Client: What part of the target's surface does this nanobody cover? The target is subunit A of tetrahydromethanopterin S-methyltransferase from Nitrososphaerota.

Target sequence: MIYEKMENCISEICKYLLPIKHEHFVGKGSRIAICTLSSIRLLTEISNDTKLMNNLAIVGRLLSENKGIDDIINYCIVHKELEHLILCGKDSRGHRAGDSLIALSKNGMTKEGMIIKSKSPRPQLLSSYQEVEIFRDRVTVHNMIEENDLNRIRSYVDEIIQ

Starting nanobody sequence: EVQLVESGGGVVQPGGSLRLSCAASGFTLHHWSMAWYRQAAGIERELIASIDPDGDTNYVDSVKGRFTISRDNSENTMYLQMNSLRAEDTGLYYCARLRGGRGAAQYWGQGTLVTVSS

In silico complex, binder last:
């Protein structure tokens, strides 16, 4: 049984960073985030690259086309300096969460909360229409899905910072 | 420093064609959402075409089917191909780099003049 005090602390951190579960790493930057989708190895490689992490706000994963995407939107609302989100690594097989986030960025959401042109099984968000539009206006989503080469990801970040 | 330089404007008859160029320096053009704006005399600049990092394009209805936005990543240059030009297309054309995905224009070029007249 986990102690109440430790559970409260962990729960607060998870609530704040839930689209980027416990396997996330905070960098020293503010304007660029990386999402490695289902790729744990790539997440670890990026987290160990100190120079890259100095330019990133956060690096984490995305596995869910509904809850996971809602959590990314919430992160964007809270962290107003975020301007770039790079999706890399392998997309979640059945959920296709990365594909749905791309669809959300390009096409938006219906007033009923459905991601327009999503091919995922349950592409329904709890985020408000206004929150989604703030995300779409502020954040450029970069589609590097299937990219697993750290050198190419590093170069891409350098070109954005330039 | 970020710079955008438009070229290719000129005088053309109705029904004619022009290709505008926007040379970008100080940043990698295809990592940003980019747009063309048009300003007719006495009117505020209006967004007419945009292209996102994935290459997806959007157009206002008045130019859809006649204008094509494109880019050449090796030349760090964006283009606007304008066909079937009309008198109403006369104006100063600006390229712009947008904030975020669909945000307001952040940086502007100096503009290039397009005049459509008989």
């Amino acid at each position: 049984m986990i102690y109440e005090k430790m559970e409260n602390c962990i729960s607060e951190i998870c609530k704040y960073l839930l689209p980027i579960k416990h396997e996330h790493f905070v960098g020293k930057g503010s304007r660029i985030a990386i999402c490695t989708l289902s790729s744990i190895r790539l997440l670890t490689e990026i987290s160990n690259d100190t120079k890259l992490m100095n330019n990133l706000a956060i690096v984490g994963r995305l596995l869910s086309e509904n809850k996971g995407i809602d959590d990314i939107i919430n992160y964007c609302i809270v962290h107003k300096e975020l301007e770039h989100l790079i999706l890399c690594g392998k997309d979640s097989r059945g959920h296709r969460a990365g594909d749905s986030l791309i669809a959300l960025s390009k096409n938006g959401m219906t007033k009923e909360g459905m991601i327009i042109k999503s091919k995922s099984p349950r592409p329904q968000l709890l985020s408000s229409y206004q929150e989604v539009e703030i995300f779409r206006d502020r954040v450029t989503v970069h589609n590097m899905i299937e990219e697993n080469d750290l050198n190419r990801i590093r170069s891409y970040v350098d070109e954005i910072i330039q | 420093e970020v710079q955008l330089v438009e070229s290719g404007g000129g005088v053309v008859q109705p029904g004619g064609s022009l290709r505008l160029s926007c040379a970008a320096s100080g940043f990698t053009l295809h990592h940003w959402s980019m747009a063309w704006y048009r300003q007719a005399a006495g009117i505020e600049r209006e967004l007419i075409a945009s292209i996102d990092p994935d290459g997806d394009t959007n157009y206002v209805d008045s130019v859809k089917g006649r204008f094509t936005i494109s880019r050449d990543n090796s030349e760090n240059t964006m283009y606007l191909q304008m066909n079937s030009l009309r008198a109403e297309d006369t104006g100063l054309y600006y390229c712009a780099r947008l904030r975020g995905g669909r945000g307001a224009a952040q940086y502007w070029g100096q503009g290039t003049l397009v005049t459509v007249s008989s």

Consultant: It covers a strand around target Thr140 and the helices nearby. The binder's CDR1 loop meets His84, Tyr156, Glu159 and Ile160, CDR2 meets Lys106 and Thr140, and CDR3 runs from Arg136 to Thr140 and reaches Glu83. Structures and outcomes alike are computed rather than measured, with each ranking reflecting how a prediction model judges that variant's interface.

Client: With the starting design as the reference, how does the first trial, P53Y in CDR2, fare?

Consultant: It ranks worse. Binder Pro53 rests against target Thr140, and the tyrosine variant has no reliably predicted placement. The ring may be too bulky here, though that is an inference.

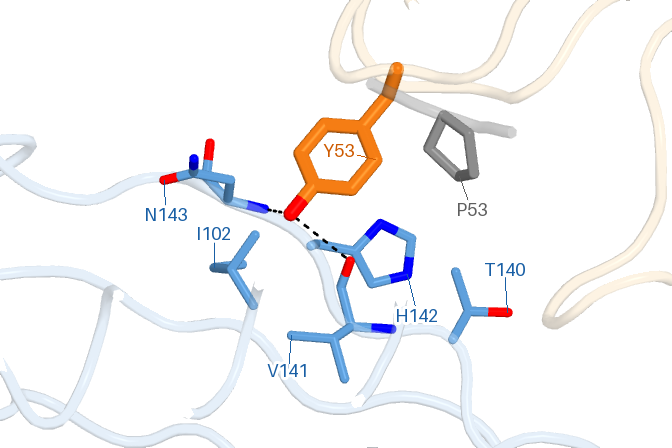
P53Y near target Thr140, Val141 and His142, with the old side chain gray, the new one orange and target residues blue. Dashes in these pictures mark polar contacts in a single prediction; the text counts only contacts that most of the models share.

Client: What about R102E in CDR3?

Consultant: That change is expected to reduce affinity. Binder Arg102 lies against target Arg136, and their backbones share a hydrogen bond. Glutamate would replace a pairing of like charges with an attractive one, but the modelled complex is too uncertain to show why it fails to help.

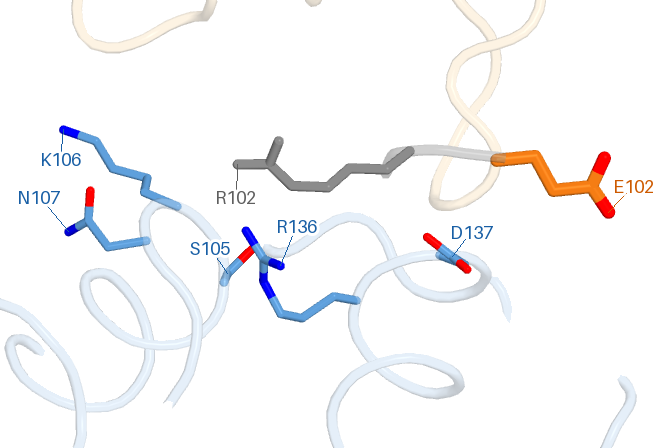
R102E beside target Arg136 and Asp137.

Client: And D54Y in CDR2?

Consultant: It also ranks worse. Binder Asp54 forms a salt bridge with target Lys106, which a neutral tyrosine cannot keep. Lost charge or added bulk could be responsible, and there is no dependable structure to separate them.

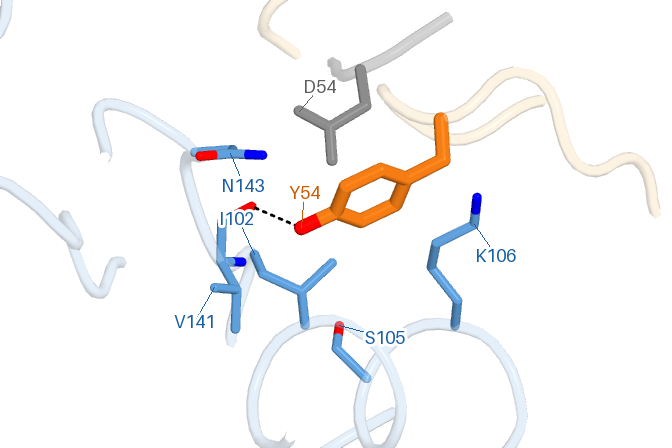
D54Y near target Ser105 and Lys106.

Client: How does W32F in CDR1 compare?

Consultant: It ranks far better and becomes the reference. Binder Trp32 leans on target His84, while phenylalanine touches both His84 and Ile160. Binder Arg99 also gains hydrogen bonds to the backbone of target Lys80 and Leu82. The smaller ring probably lets the loops settle more snugly.

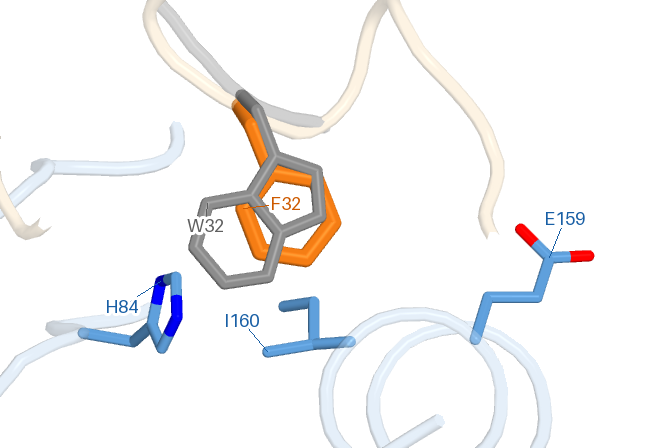
W32F among target His84, Glu159 and Ile160.

Client: With Phe32 carried forward, what does G100Q do in CDR3?

Consultant: It is expected to reduce affinity sharply. The backbone of binder Gly100 hydrogen-bonds to target Thr140, and with glutamine no trustworthy binding arrangement emerges. Such a close approach may leave no room for a side chain.

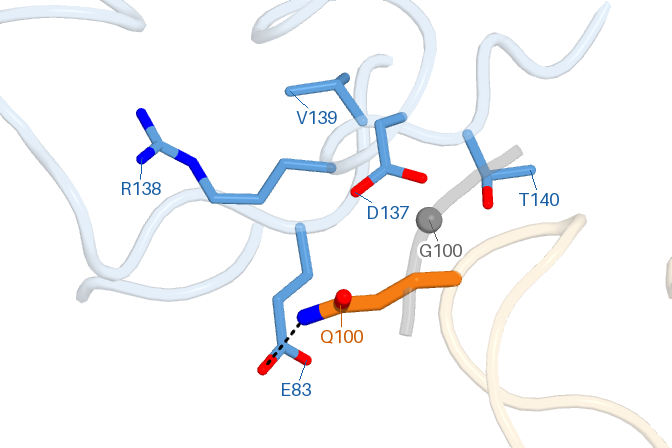
G100Q near target Glu83, Arg138 and Thr140.

Client: What happens with T28Y in CDR1?

Consultant: The design ranks worse. Binder Thr28 only grazes target Glu159, whereas tyrosine lies against it and adds a hydrogen bond through its backbone. However, binder Phe32 trades target Ile160 for His142, and binder Pro53 leaves target Thr140. The local gain seems to cost a better fit elsewhere.

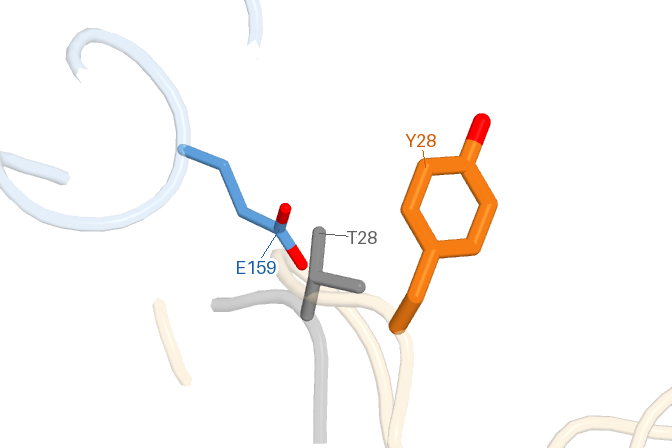
T28Y beside target Glu159.

Client: How about G100Y?

Consultant: This one ranks far worse. As with glutamine, the prediction cannot place the binder with confidence, leaving the backbone bond to target Thr140 in doubt. Two unlike replacements now suggest that the position needs glycine's small size or flexibility.

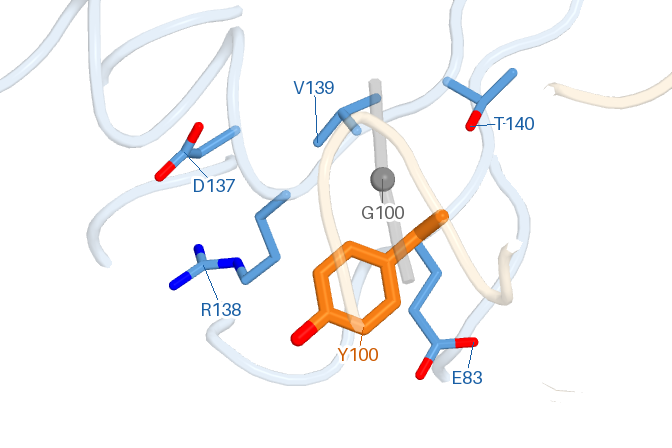
G100Y near target Arg138, Val139 and Thr140.

Client: Further along CDR3, what comes of G103K?

Consultant: Affinity is expected to fall. Binder Gly103 makes a backbone-to-backbone hydrogen bond with target Asp137, which lysine merely brushes. New contacts appear elsewhere, but binder Asp52 loses a salt bridge to target Lys106. Glycine may suit the shape of this stretch better.

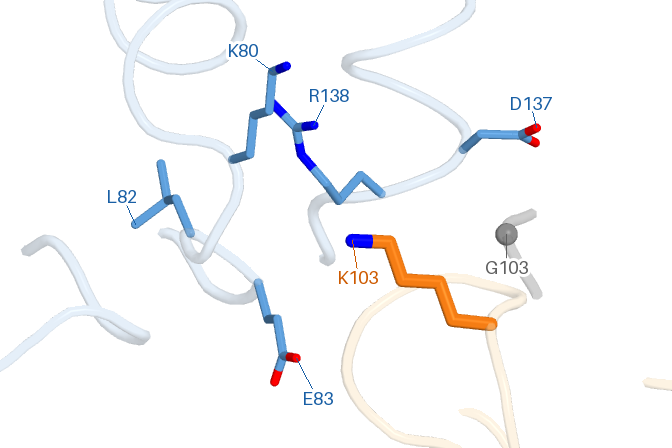
G103K near target Glu83, Asp137 and Arg138.

Client: Where does D56S in CDR2 rank?

Consultant: Worse than the reference. Binder Asp56 pairs with the positive charge of target Lys106, while the short, neutral serine hardly reaches it. The bridge from binder Asp52 to that lysine goes too, and new CDR3 contacts apparently do not compensate.

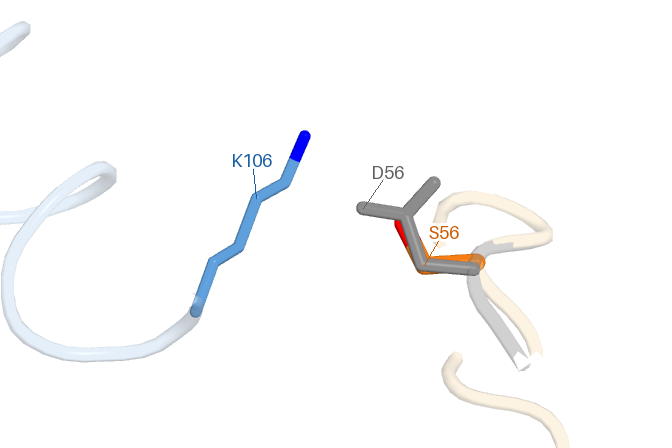
D56S beside target Lys106.

Client: What is the effect of H31A in CDR1?

Consultant: The ranking is about the same, so the reference stays. Binder His31 touches target Tyr156, Glu159 and Ile160 and hydrogen-bonds to Glu159. Alanine keeps only Ile160, while binder Thr28 moves against Glu159 and perhaps makes up the difference. A well-connected residue can still be dispensable.

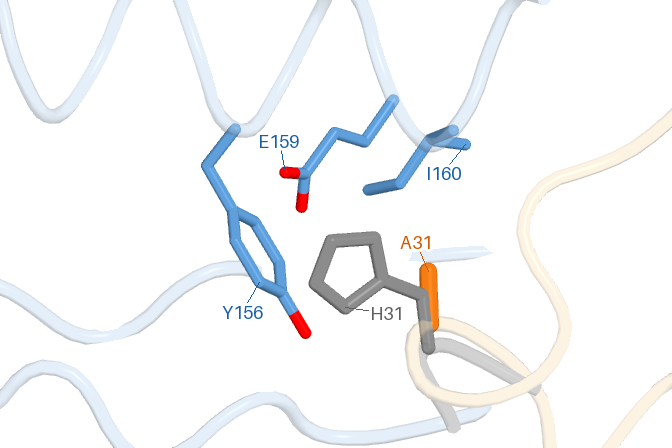
H31A beside target Tyr156, Glu159 and Ile160.

Client: And next door, F32Y?

Consultant: It is expected to reduce affinity. Tyrosine still sits against target His84, but exchanges phenylalanine's packing on Ile160 for a hydrogen bond to that residue's backbone. Binder Arg99 also loses its bond to target Leu82. Together with tryptophan, this suggests a preference for a compact, wholly nonpolar ring.

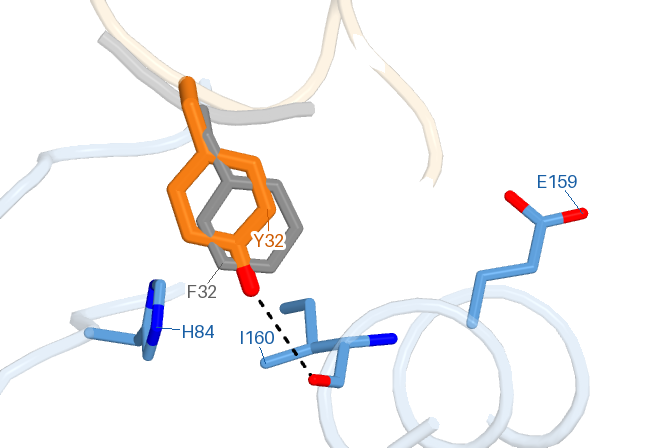
F32Y among target His84, Glu159 and Ile160.

Client: How does R99L in CDR3 turn out?

Consultant: It ranks worse. Leucine preserves the packing of binder Arg99 against target Glu83 and Arg138 and removes a positive charge near the latter. It cannot donate arginine's hydrogen bonds to the backbone of target Lys80 and Leu82, however, and those plausibly matter more.

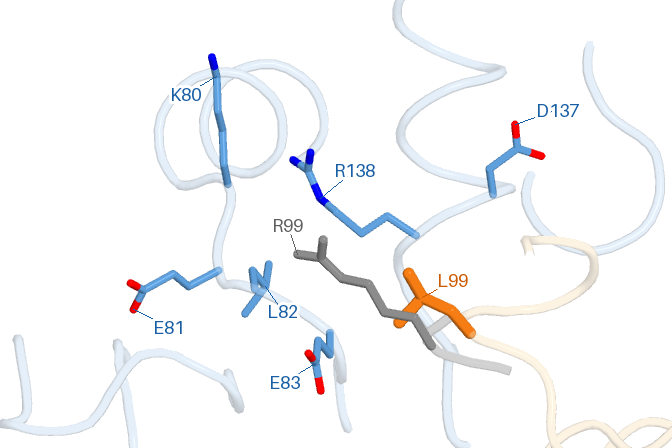
R99L near target Lys80, Leu82, Glu83 and Arg138.

Client: What about G101R in the same loop?

Consultant: It is expected to enhance affinity greatly, and it becomes the reference. Binder Gly101 pairs with the backbone of target Arg136 and Val139. Arginine uses its own backbone to bond with target Arg138 and Thr140, while its side chain reaches the backbone of Ser105 and Arg136, despite the latter's like charge.

The wider interface shifts too. Binder Gly26 gains target Gln162, and binder Phe27 and Thr28 engage target Glu159, while binder Asp52, Asp54 and Asp56 all lose their salt bridges to target Lys106. The new anchoring appears to outweigh that loss.

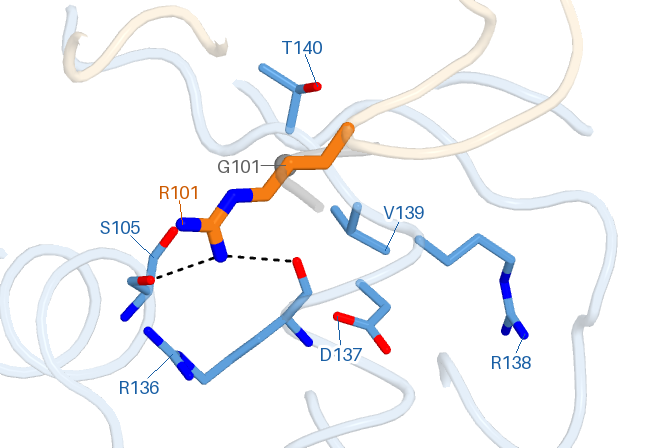
G101R near target Ser105 and the stretch from Arg136 to Thr140.

Client: With Phe32 and Arg101 in place, what does T28V do?

Consultant: Predicted affinity is essentially unchanged, and threonine stays. Binder Thr28 now bonds to target Glu159 through both backbone and side chain. The similarly shaped valine keeps the backbone bond and packs there instead, so the hydroxyl looks optional.

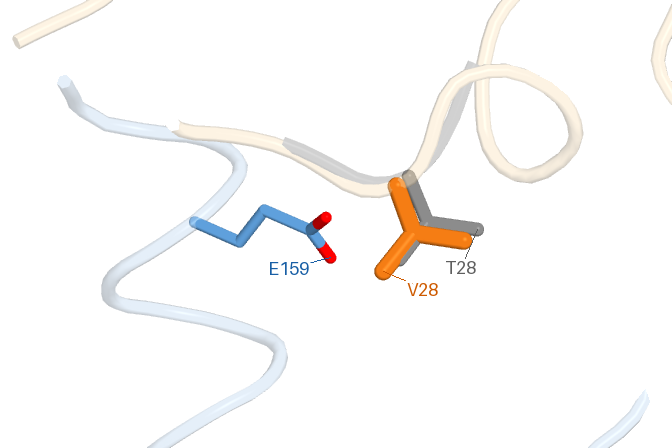
T28V beside target Glu159.

Client: And R101N?

Consultant: That ranks far worse. Asparagine bonds to target Ser105 and the Arg136 backbone, but lacks arginine's links to Arg138 and Thr140. The recent CDR1 contacts disappear and the salt bridges to target Lys106 return. Arginine's reach therefore seems to support the more favorable seating of the whole binder.

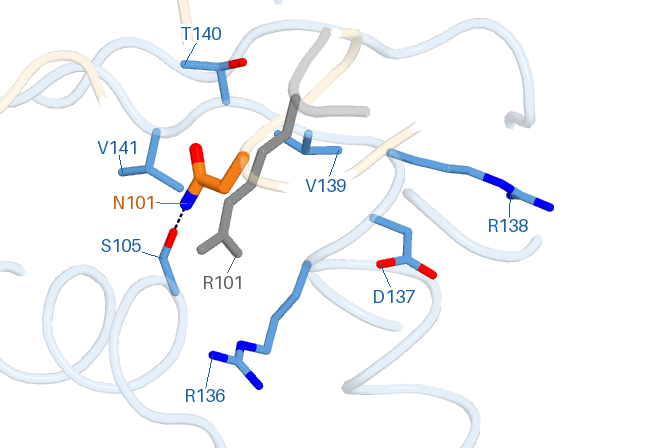
R101N near target Ser105, Arg136, Arg138 and Thr140.

Client: Back in CDR2, how does P53N fare?

Consultant: It ranks better and is carried forward in the reference. Like proline, asparagine rests on target Thr140, and it adds a hydrogen bond to the backbone of Val141. A small amide can probably meet the strand where the earlier tyrosine is too large.

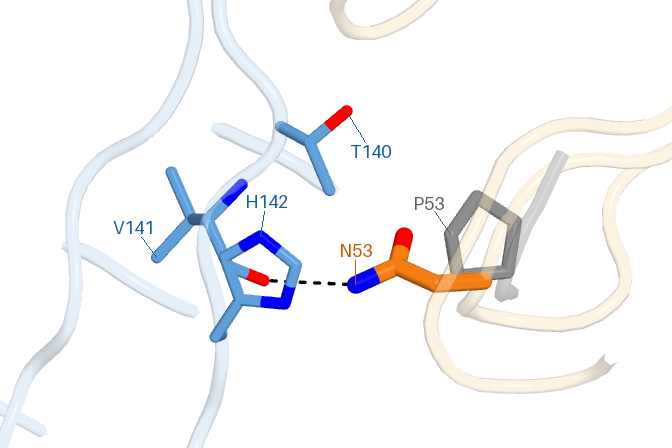
P53N beside target Thr140, Val141 and His142.

Client: What follows from F27L in CDR1?

Consultant: The change is expected to reduce affinity. Binder Phe27 lies against target Glu159, whereas leucine only skims Gln162. Binder Thr28 loses its bonds to Glu159, and framework Val2 parts from Gln162, although binder His31 gains some packing. The ring may brace this end of the loop.

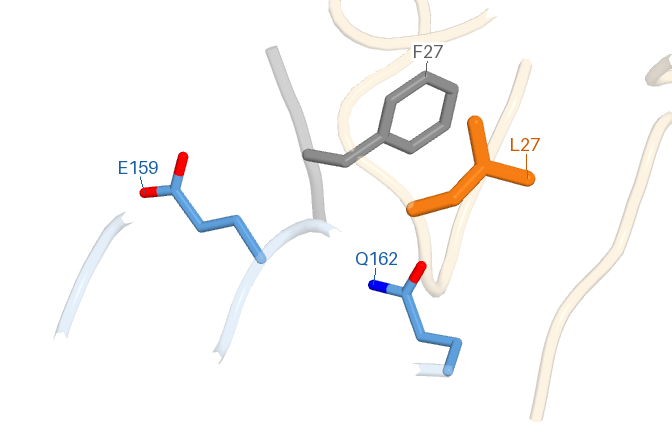
F27L near target Glu159 and Gln162.

Client: And S33E, also in CDR1?

Consultant: It ranks far worse. Binder Ser33 makes only glancing contact with target Thr140, and glutamate finds no stable partner. Binder Arg102 loses a backbone bond to target Asp137, while binder Arg101 gains contacts. These shifts do not explain so large a drop.

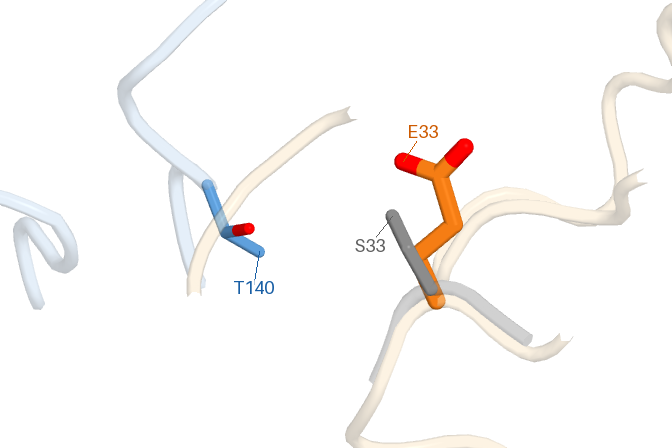
S33E near target Thr140.

Client: Which design is best overall?

Consultant: The one combining W32F, P53N and G101R. It ranks far better than the start, and its interface is predicted with confidence.

Final sequence: EVQLVESGGGVVQPGGSLRLSCAASGFTLHHFSMAWYRQAAGIERELIASIDNDGDTNYVDSVKGRFTISRDNSENTMYLQMNSLRAEDTGLYYCARLRGRRGAAQYWGQGTLVTVSS

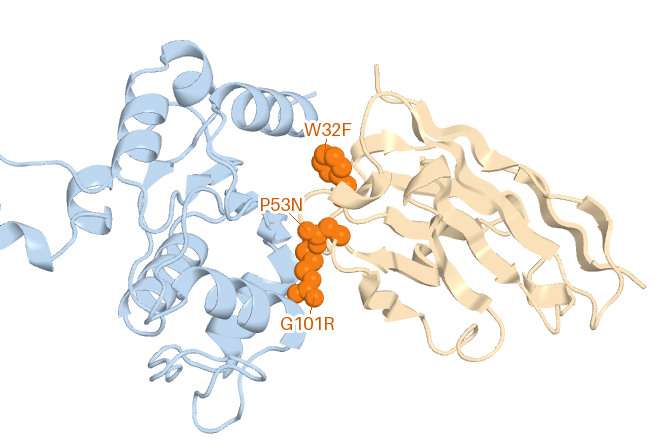
The final complex, with the target pale blue, the binder pale orange and the side chains changed by W32F, P53N and G101R as orange spheres.

Client: So what does this target want from a binder?

Consultant: The predictions favor hydrogen bonds to its backbone. On the binder, that means a long arginine at 101 reaching target Ser105 and Arg136, and a small amide at 53 meeting target Val141. Arginine is also preferred over the alternatives tried at 99 and 102, which in the final model form salt bridges with target Glu83 and Asp137, respectively.

In CDR1, they favor phenylalanine at 32 against target His84 and Ile160, and at 27 against Glu159. Binder position 31 tolerates alanine and 28 tolerates valine. The aspartates at 54 and 56 beat their replacements, but those comparisons precede Arg101, which comes with the loss of their salt bridges.

The predictions argue against large side chains in place of binder Gly100 or Gly103, tyrosine at 28, 32 or 53, and glutamate at 33. Also avoid discarding a binder arginine merely because a target arginine is nearby, since its hydrogen bonds may be worth more than the repulsion costs.